Researcher: The target is a bacterial HMA domain-containing protein: MFKRIFILQTIMFTSFISACKQNQNECVYEGLKYECGVLVLSVAKEYVESAELADFSKVNSGYLRLVDPELGRVIIEFDKNIESNLLKSHIQALSSIKGVKRVHYLPASQVD
The starting design is a 74-residue minibinder: QRYNTDVMTRAEIERFLSENFVRVEQVPNRYAEEFLAEDASGEHFLINANPRKDGTYIVTKRPNPEGFRYRPLQ
How does it sit?

Modeller: Structures and binding changes alike are computational predictions, unconfirmed by measurement. The binder's N48, N50 and T60, on strands 4 and 5, hydrogen-bond to the target's backbone between L64 and V67. Target Y63 is surrounded by binder E34, L46, N48, T60 and R62. Near the binder's N-terminus, Y3 meets target S61 and D79, while T5 meets S57 and K58 in a target helix.

Researcher: What does R62K/E66K do in the binder?

Modeller: The pair is predicted to impair binding, so the starting design remains the current lead. R62, on strand 5, lies against target Y63 and forms a salt bridge with E77; loop residue E66 only grazes target Q24 and K80. The variant cannot be placed reliably, and neither replacement can be blamed alone.

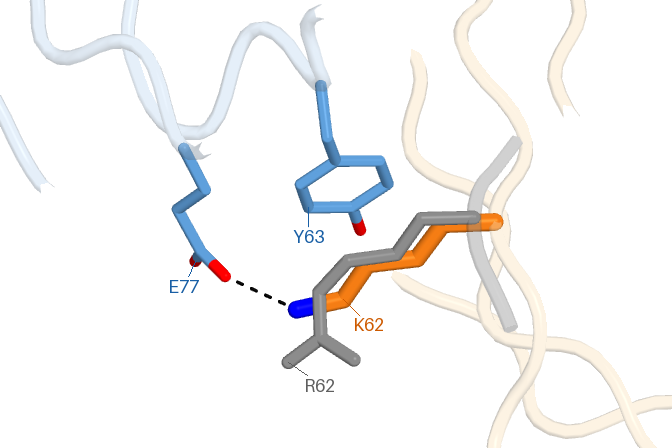
R62K beside target Y63 and E77, with the old side chain gray, the new one orange and target residues blue. Only one of the repeated predictions is pictured each time, with dashes for its possible hydrogen bonds; the discussion ignores those that don't recur across predictions.

Researcher: And N48R, on strand 4?

Modeller: Predicted binding is reduced. N48 hydrogen-bonds to target Y63 and the backbone of L64 and R65. Arginine is probably too long for that spacing, though its contacts are uncertain.

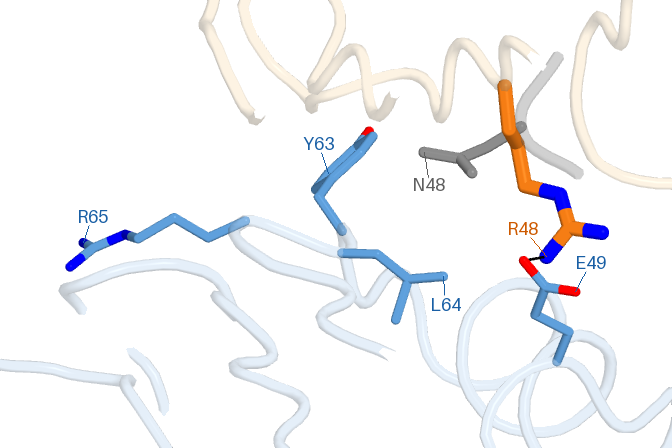
N48R with target E49, Y63, L64 and R65.

Researcher: What about R52M, on the same strand?

Modeller: The modelled interface improves greatly, making this the current lead. Arginine only brushes target loop residue E49, whereas methionine rests against it. Binder N4 also gains a hydrogen bond to target K58, while T5 gains contact with target A54 and a backbone hydrogen bond to K58. The benefit may reflect this wider settling.

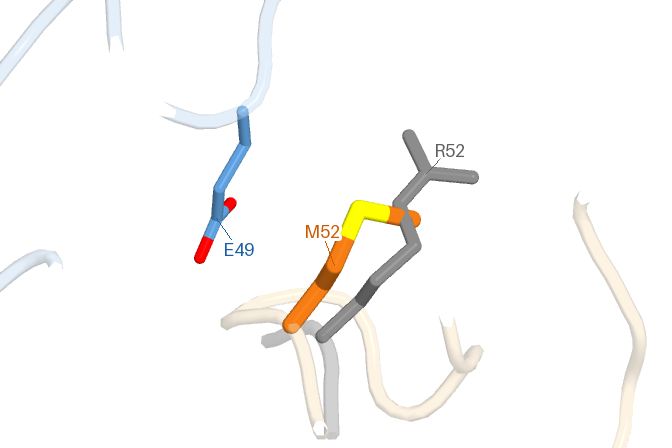
R52M beside target E49.

Researcher: How does N48Y fare?

Modeller: It is predicted to destabilize the complex severely, leaving no dependable arrangement. A bulky ring probably cannot reproduce the small amide's bonds to the backbone of target L64 and R65, much as with arginine.

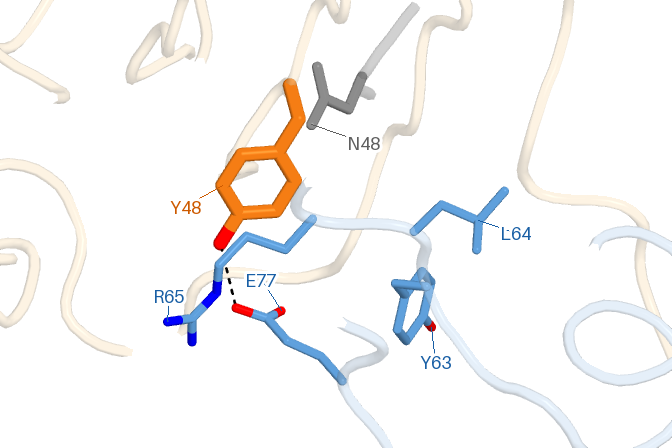
N48Y with target Y63, L64, R65 and E77.

Researcher: What happens with T5S, on strand 1?

Modeller: Predicted binding is sharply reduced. T5 nestles against target A54, S57 and K58 and hydrogen-bonds to S57. Serine keeps the hydroxyl but lacks the methyl, suggesting that shape matters, although the variant's placement is unresolved.

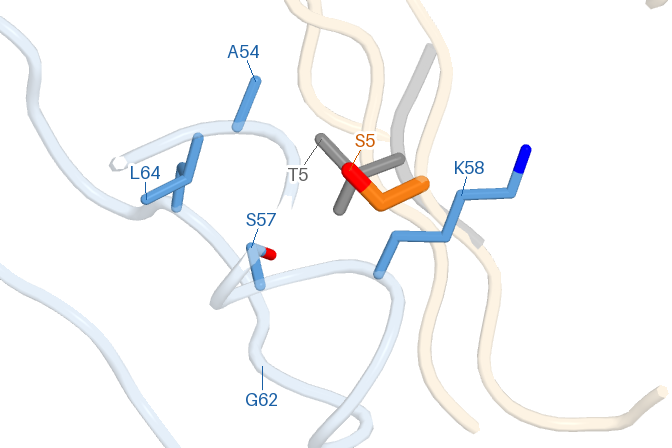
T5S with target A54, S57, K58, G62 and L64.

Researcher: And Y3S, in the nearby loop?

Modeller: The modelled interface deteriorates badly. Tyrosine leans on target S61 and hydrogen-bonds to D79. Serine is presumably too short to do both, but no trustworthy pose shows where it goes.

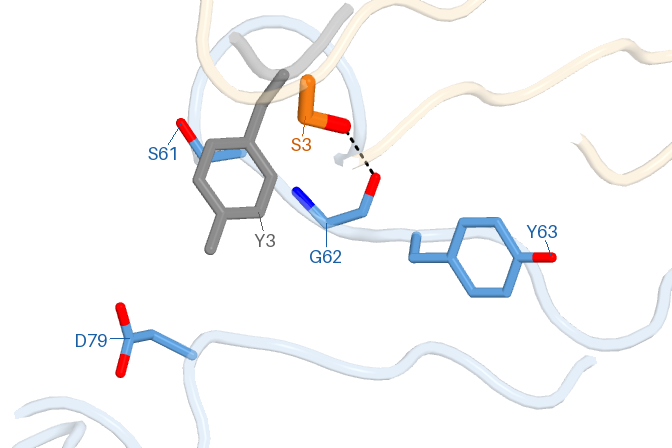
Y3S with target S61, G62, Y63 and D79.

Researcher: What does the round with N50F show?

Modeller: This replacement is predicted to impair binding greatly. N50, on strand 4, hydrogen-bonds to the backbone of target L64 and V67. Phenylalanine's side chain cannot make such bonds, which may explain why the binder finds no clear seat.

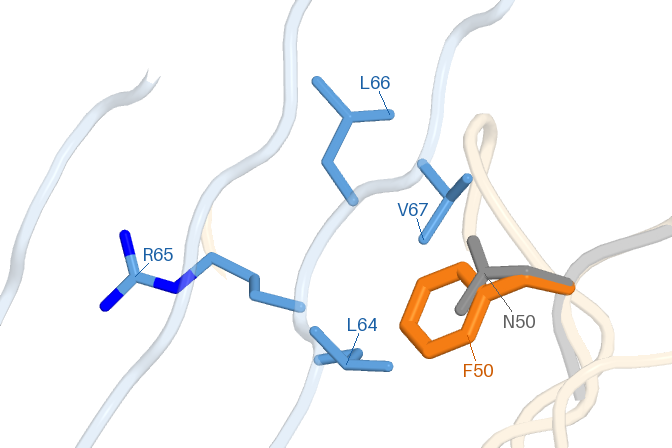
N50F laid onto the earlier design's pose, with target L64, R65, L66 and V67.

Researcher: How about T5E?

Modeller: Predicted binding is much reduced, and the new contacts are uncertain. Glutamate is longer than threonine and charged, so it probably fits poorly where T5 meets target A54, S57 and K58.

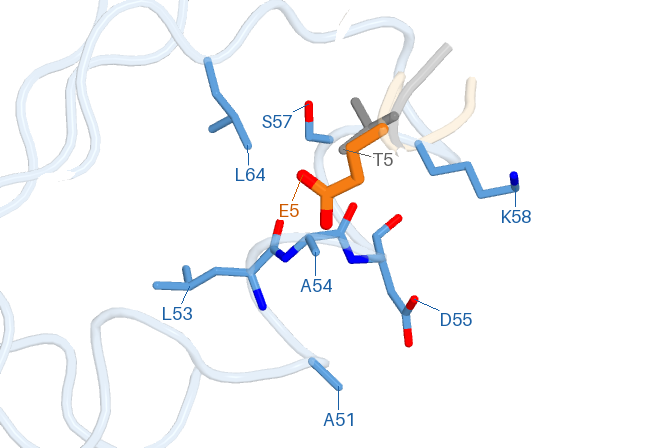
T5E laid onto the earlier design's pose, near target A54, D55, S57 and K58.

Researcher: And K53D, in the loop after strand 4?

Modeller: It is predicted to destabilize the complex strongly. K53 lies along target E49 and hydrogen-bonds to it through its own backbone. The variant has no reliable placement, but aspartate would offer less packing surface and might repel E49.

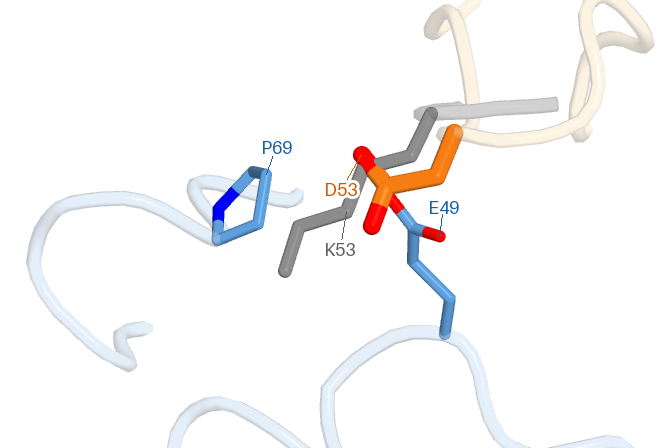
K53D laid onto the earlier design's pose, with target E49 and P69.

Researcher: What comes of T60S/L73Q?

Modeller: Predicted binding is greatly improved, and both replacements join R52M in the current lead. On strand 5, serine keeps threonine's packing against target Y63 and L64 and its hydrogen bond to the L64 backbone, but loses the one to the G62 backbone. Binder T5 also loses its backbone bond to target K58. Loop position 73 makes no lasting target contact either way. These contacts do not explain the gain, and neither replacement can take sole credit.

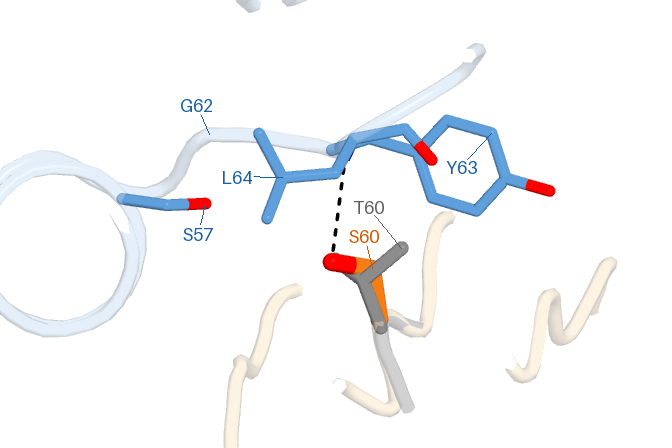
T60S with target S57, G62, Y63 and L64.

Researcher: What does T5I do?

Modeller: The modelled interface deteriorates sharply. Threonine's hydrogen bonds to target S57 and the G62 backbone disappear, and isoleucine sits against F56, G62 and L64 instead of A54, S57 and K58. Binder N4 loses its bond to target K58 too. Taken with serine and glutamate, this suggests the site needs both a hydroxyl and a compact, branched shape.

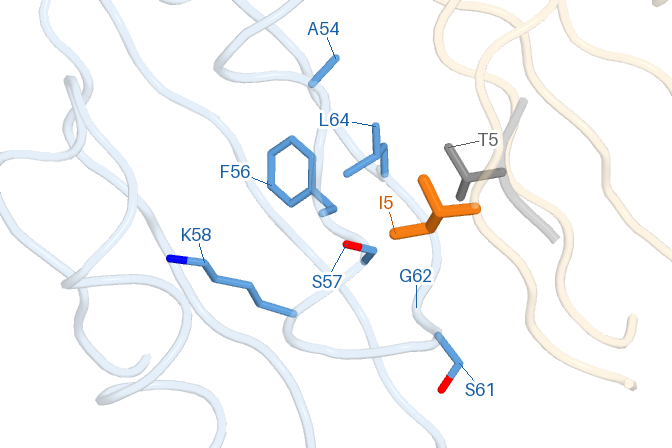
T5I with target A54, F56, S57, K58, G62 and L64.

Researcher: And M52R, restoring arginine?

Modeller: Predicted binding is essentially unchanged, so the current lead keeps methionine. Arginine now also rests against target E49 and hydrogen-bonds to its backbone, while binder I58 loses contact with target L64. Apparently either long side chain can serve in this background, despite the earlier difference.

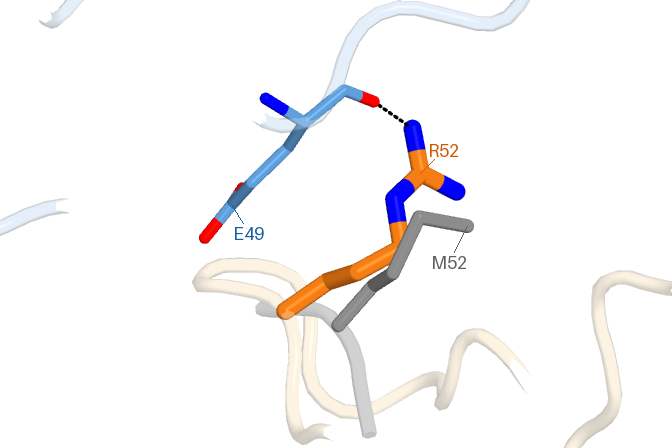
M52R beside target E49.

Researcher: How does N4Q, on strand 1, turn out?

Modeller: It is predicted to stabilize the complex and is carried into the current lead. Asparagine hydrogen-bonds to target K58, whereas glutamine merely skims G62, so the contacts leave the improvement unexplained.

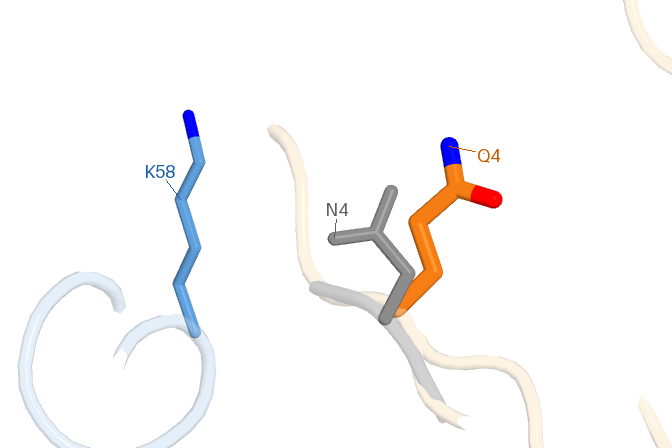
N4Q with target K58.

Researcher: What about K61Q, on strand 5?

Modeller: Predicted binding is reduced. Lysine has only glancing contact with target Y63, as glutamine does with G62 and Y63. Losing the positive charge could matter, but the contacts show no clear cause.

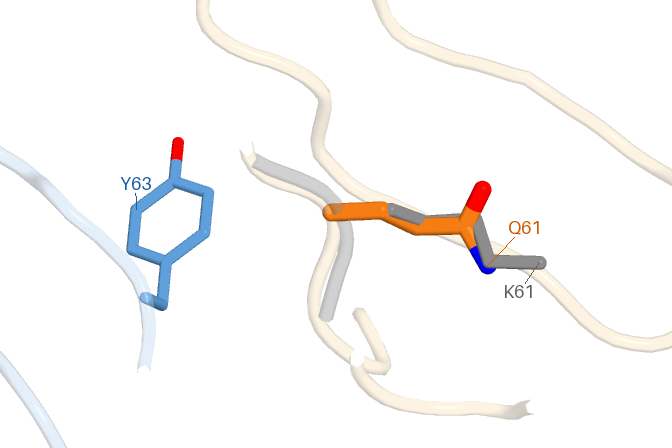
K61Q beside target Y63.

Researcher: And S60A, next to it?

Modeller: This is predicted to impair binding severely. Alanine still touches target Y63 but loses both the packing against L64 and the bond to its backbone. Binder N48 gains a hydrogen bond to target Y63, while binder K53 loses its packing with target E49. The hydroxyl shared by serine and threonine seems important.

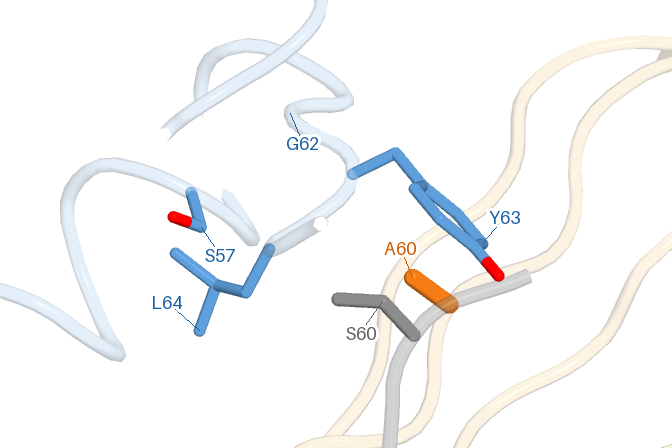
S60A with target S57, G62, Y63 and L64.

Researcher: What happens in the round with R62M?

Modeller: The modelled interface deteriorates. Methionine lies against target Y63 and E77 but cannot form arginine's salt bridge with E77, so packing alone appears insufficient.

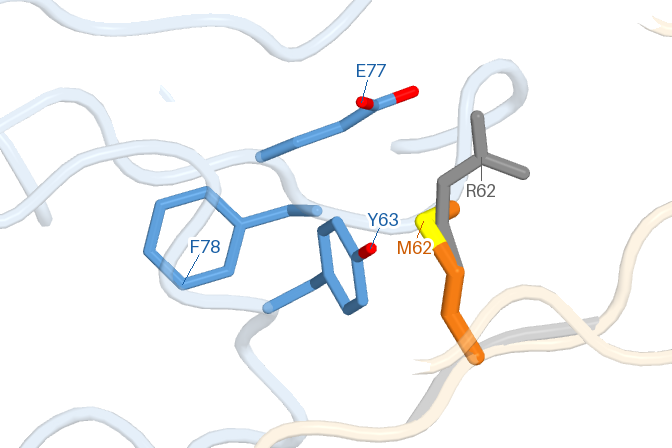
R62M, with the old binder laid onto the new pose, near target Y63, E77 and F78.

Researcher: How does E34N/N50L fare?

Modeller: The pair is predicted to destabilize the complex greatly, and its arrangement is uncertain. E34, on strand 3, hydrogen-bonds to target Y63; N50 bonds to the backbone of target L64 and V67 and touches L66 and V67. Asparagine may fall short of Y63, and leucine has no polar group, but their effects cannot be separated.

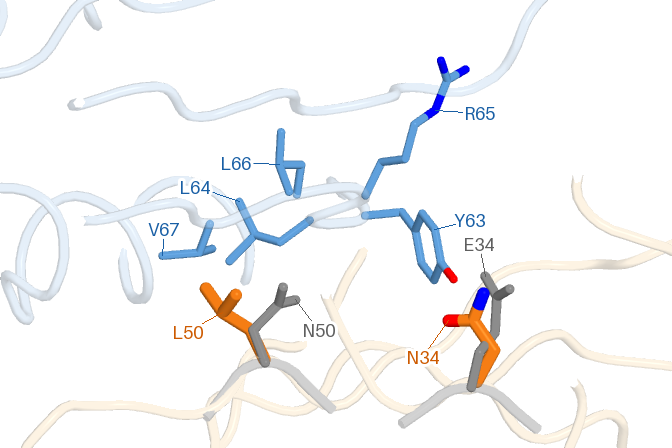
E34N/N50L laid onto the earlier design's pose, with target Y63 through V67.

Researcher: Which design is best overall?

Modeller: The one carrying N4Q/R52M/T60S/L73Q, with a confidently modelled interface and predicted binding far better than the start: QRYQTDVMTRAEIERFLSENFVRVEQVPNRYAEEFLAEDASGEHFLINANPMKDGTYIVSKRPNPEGFRYRPQQ

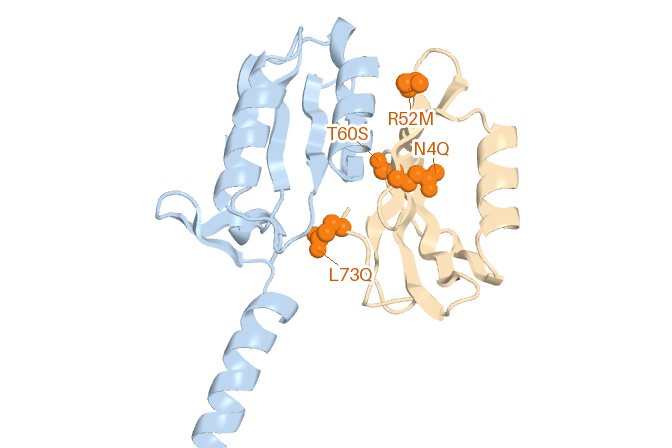
The whole final complex, target pale blue and binder pale orange, with side chains that differ from the start as orange spheres.

Researcher: So what does this target want from a binder?

Modeller: The predictions favor small polar side chains that hydrogen-bond to the target's backbone at L64, R65 and V67: asparagine at binder positions 48 and 50, and a hydroxyl at 60, with serine preferred in the company of Q73. Around target Y63, the best design keeps binder E34, L46 and R62, whose charge also pairs with target E77.

Toward the target helix, the predictions favor threonine at binder position 5 and tyrosine at 3, and binder D6 forms a salt bridge with target K58. Glutamine is preferred at binder position 4, for unclear reasons. Beside target E49, they favor long side chains: methionine or, in the later background, arginine at 52, and lysine at 53.

They argue against bulky residues at 48 or 50, serine at 3, and serine, glutamate or isoleucine at 5. They also disfavor aspartate at 53, removing the hydroxyl at 60, and neutral replacements for K61 or R62.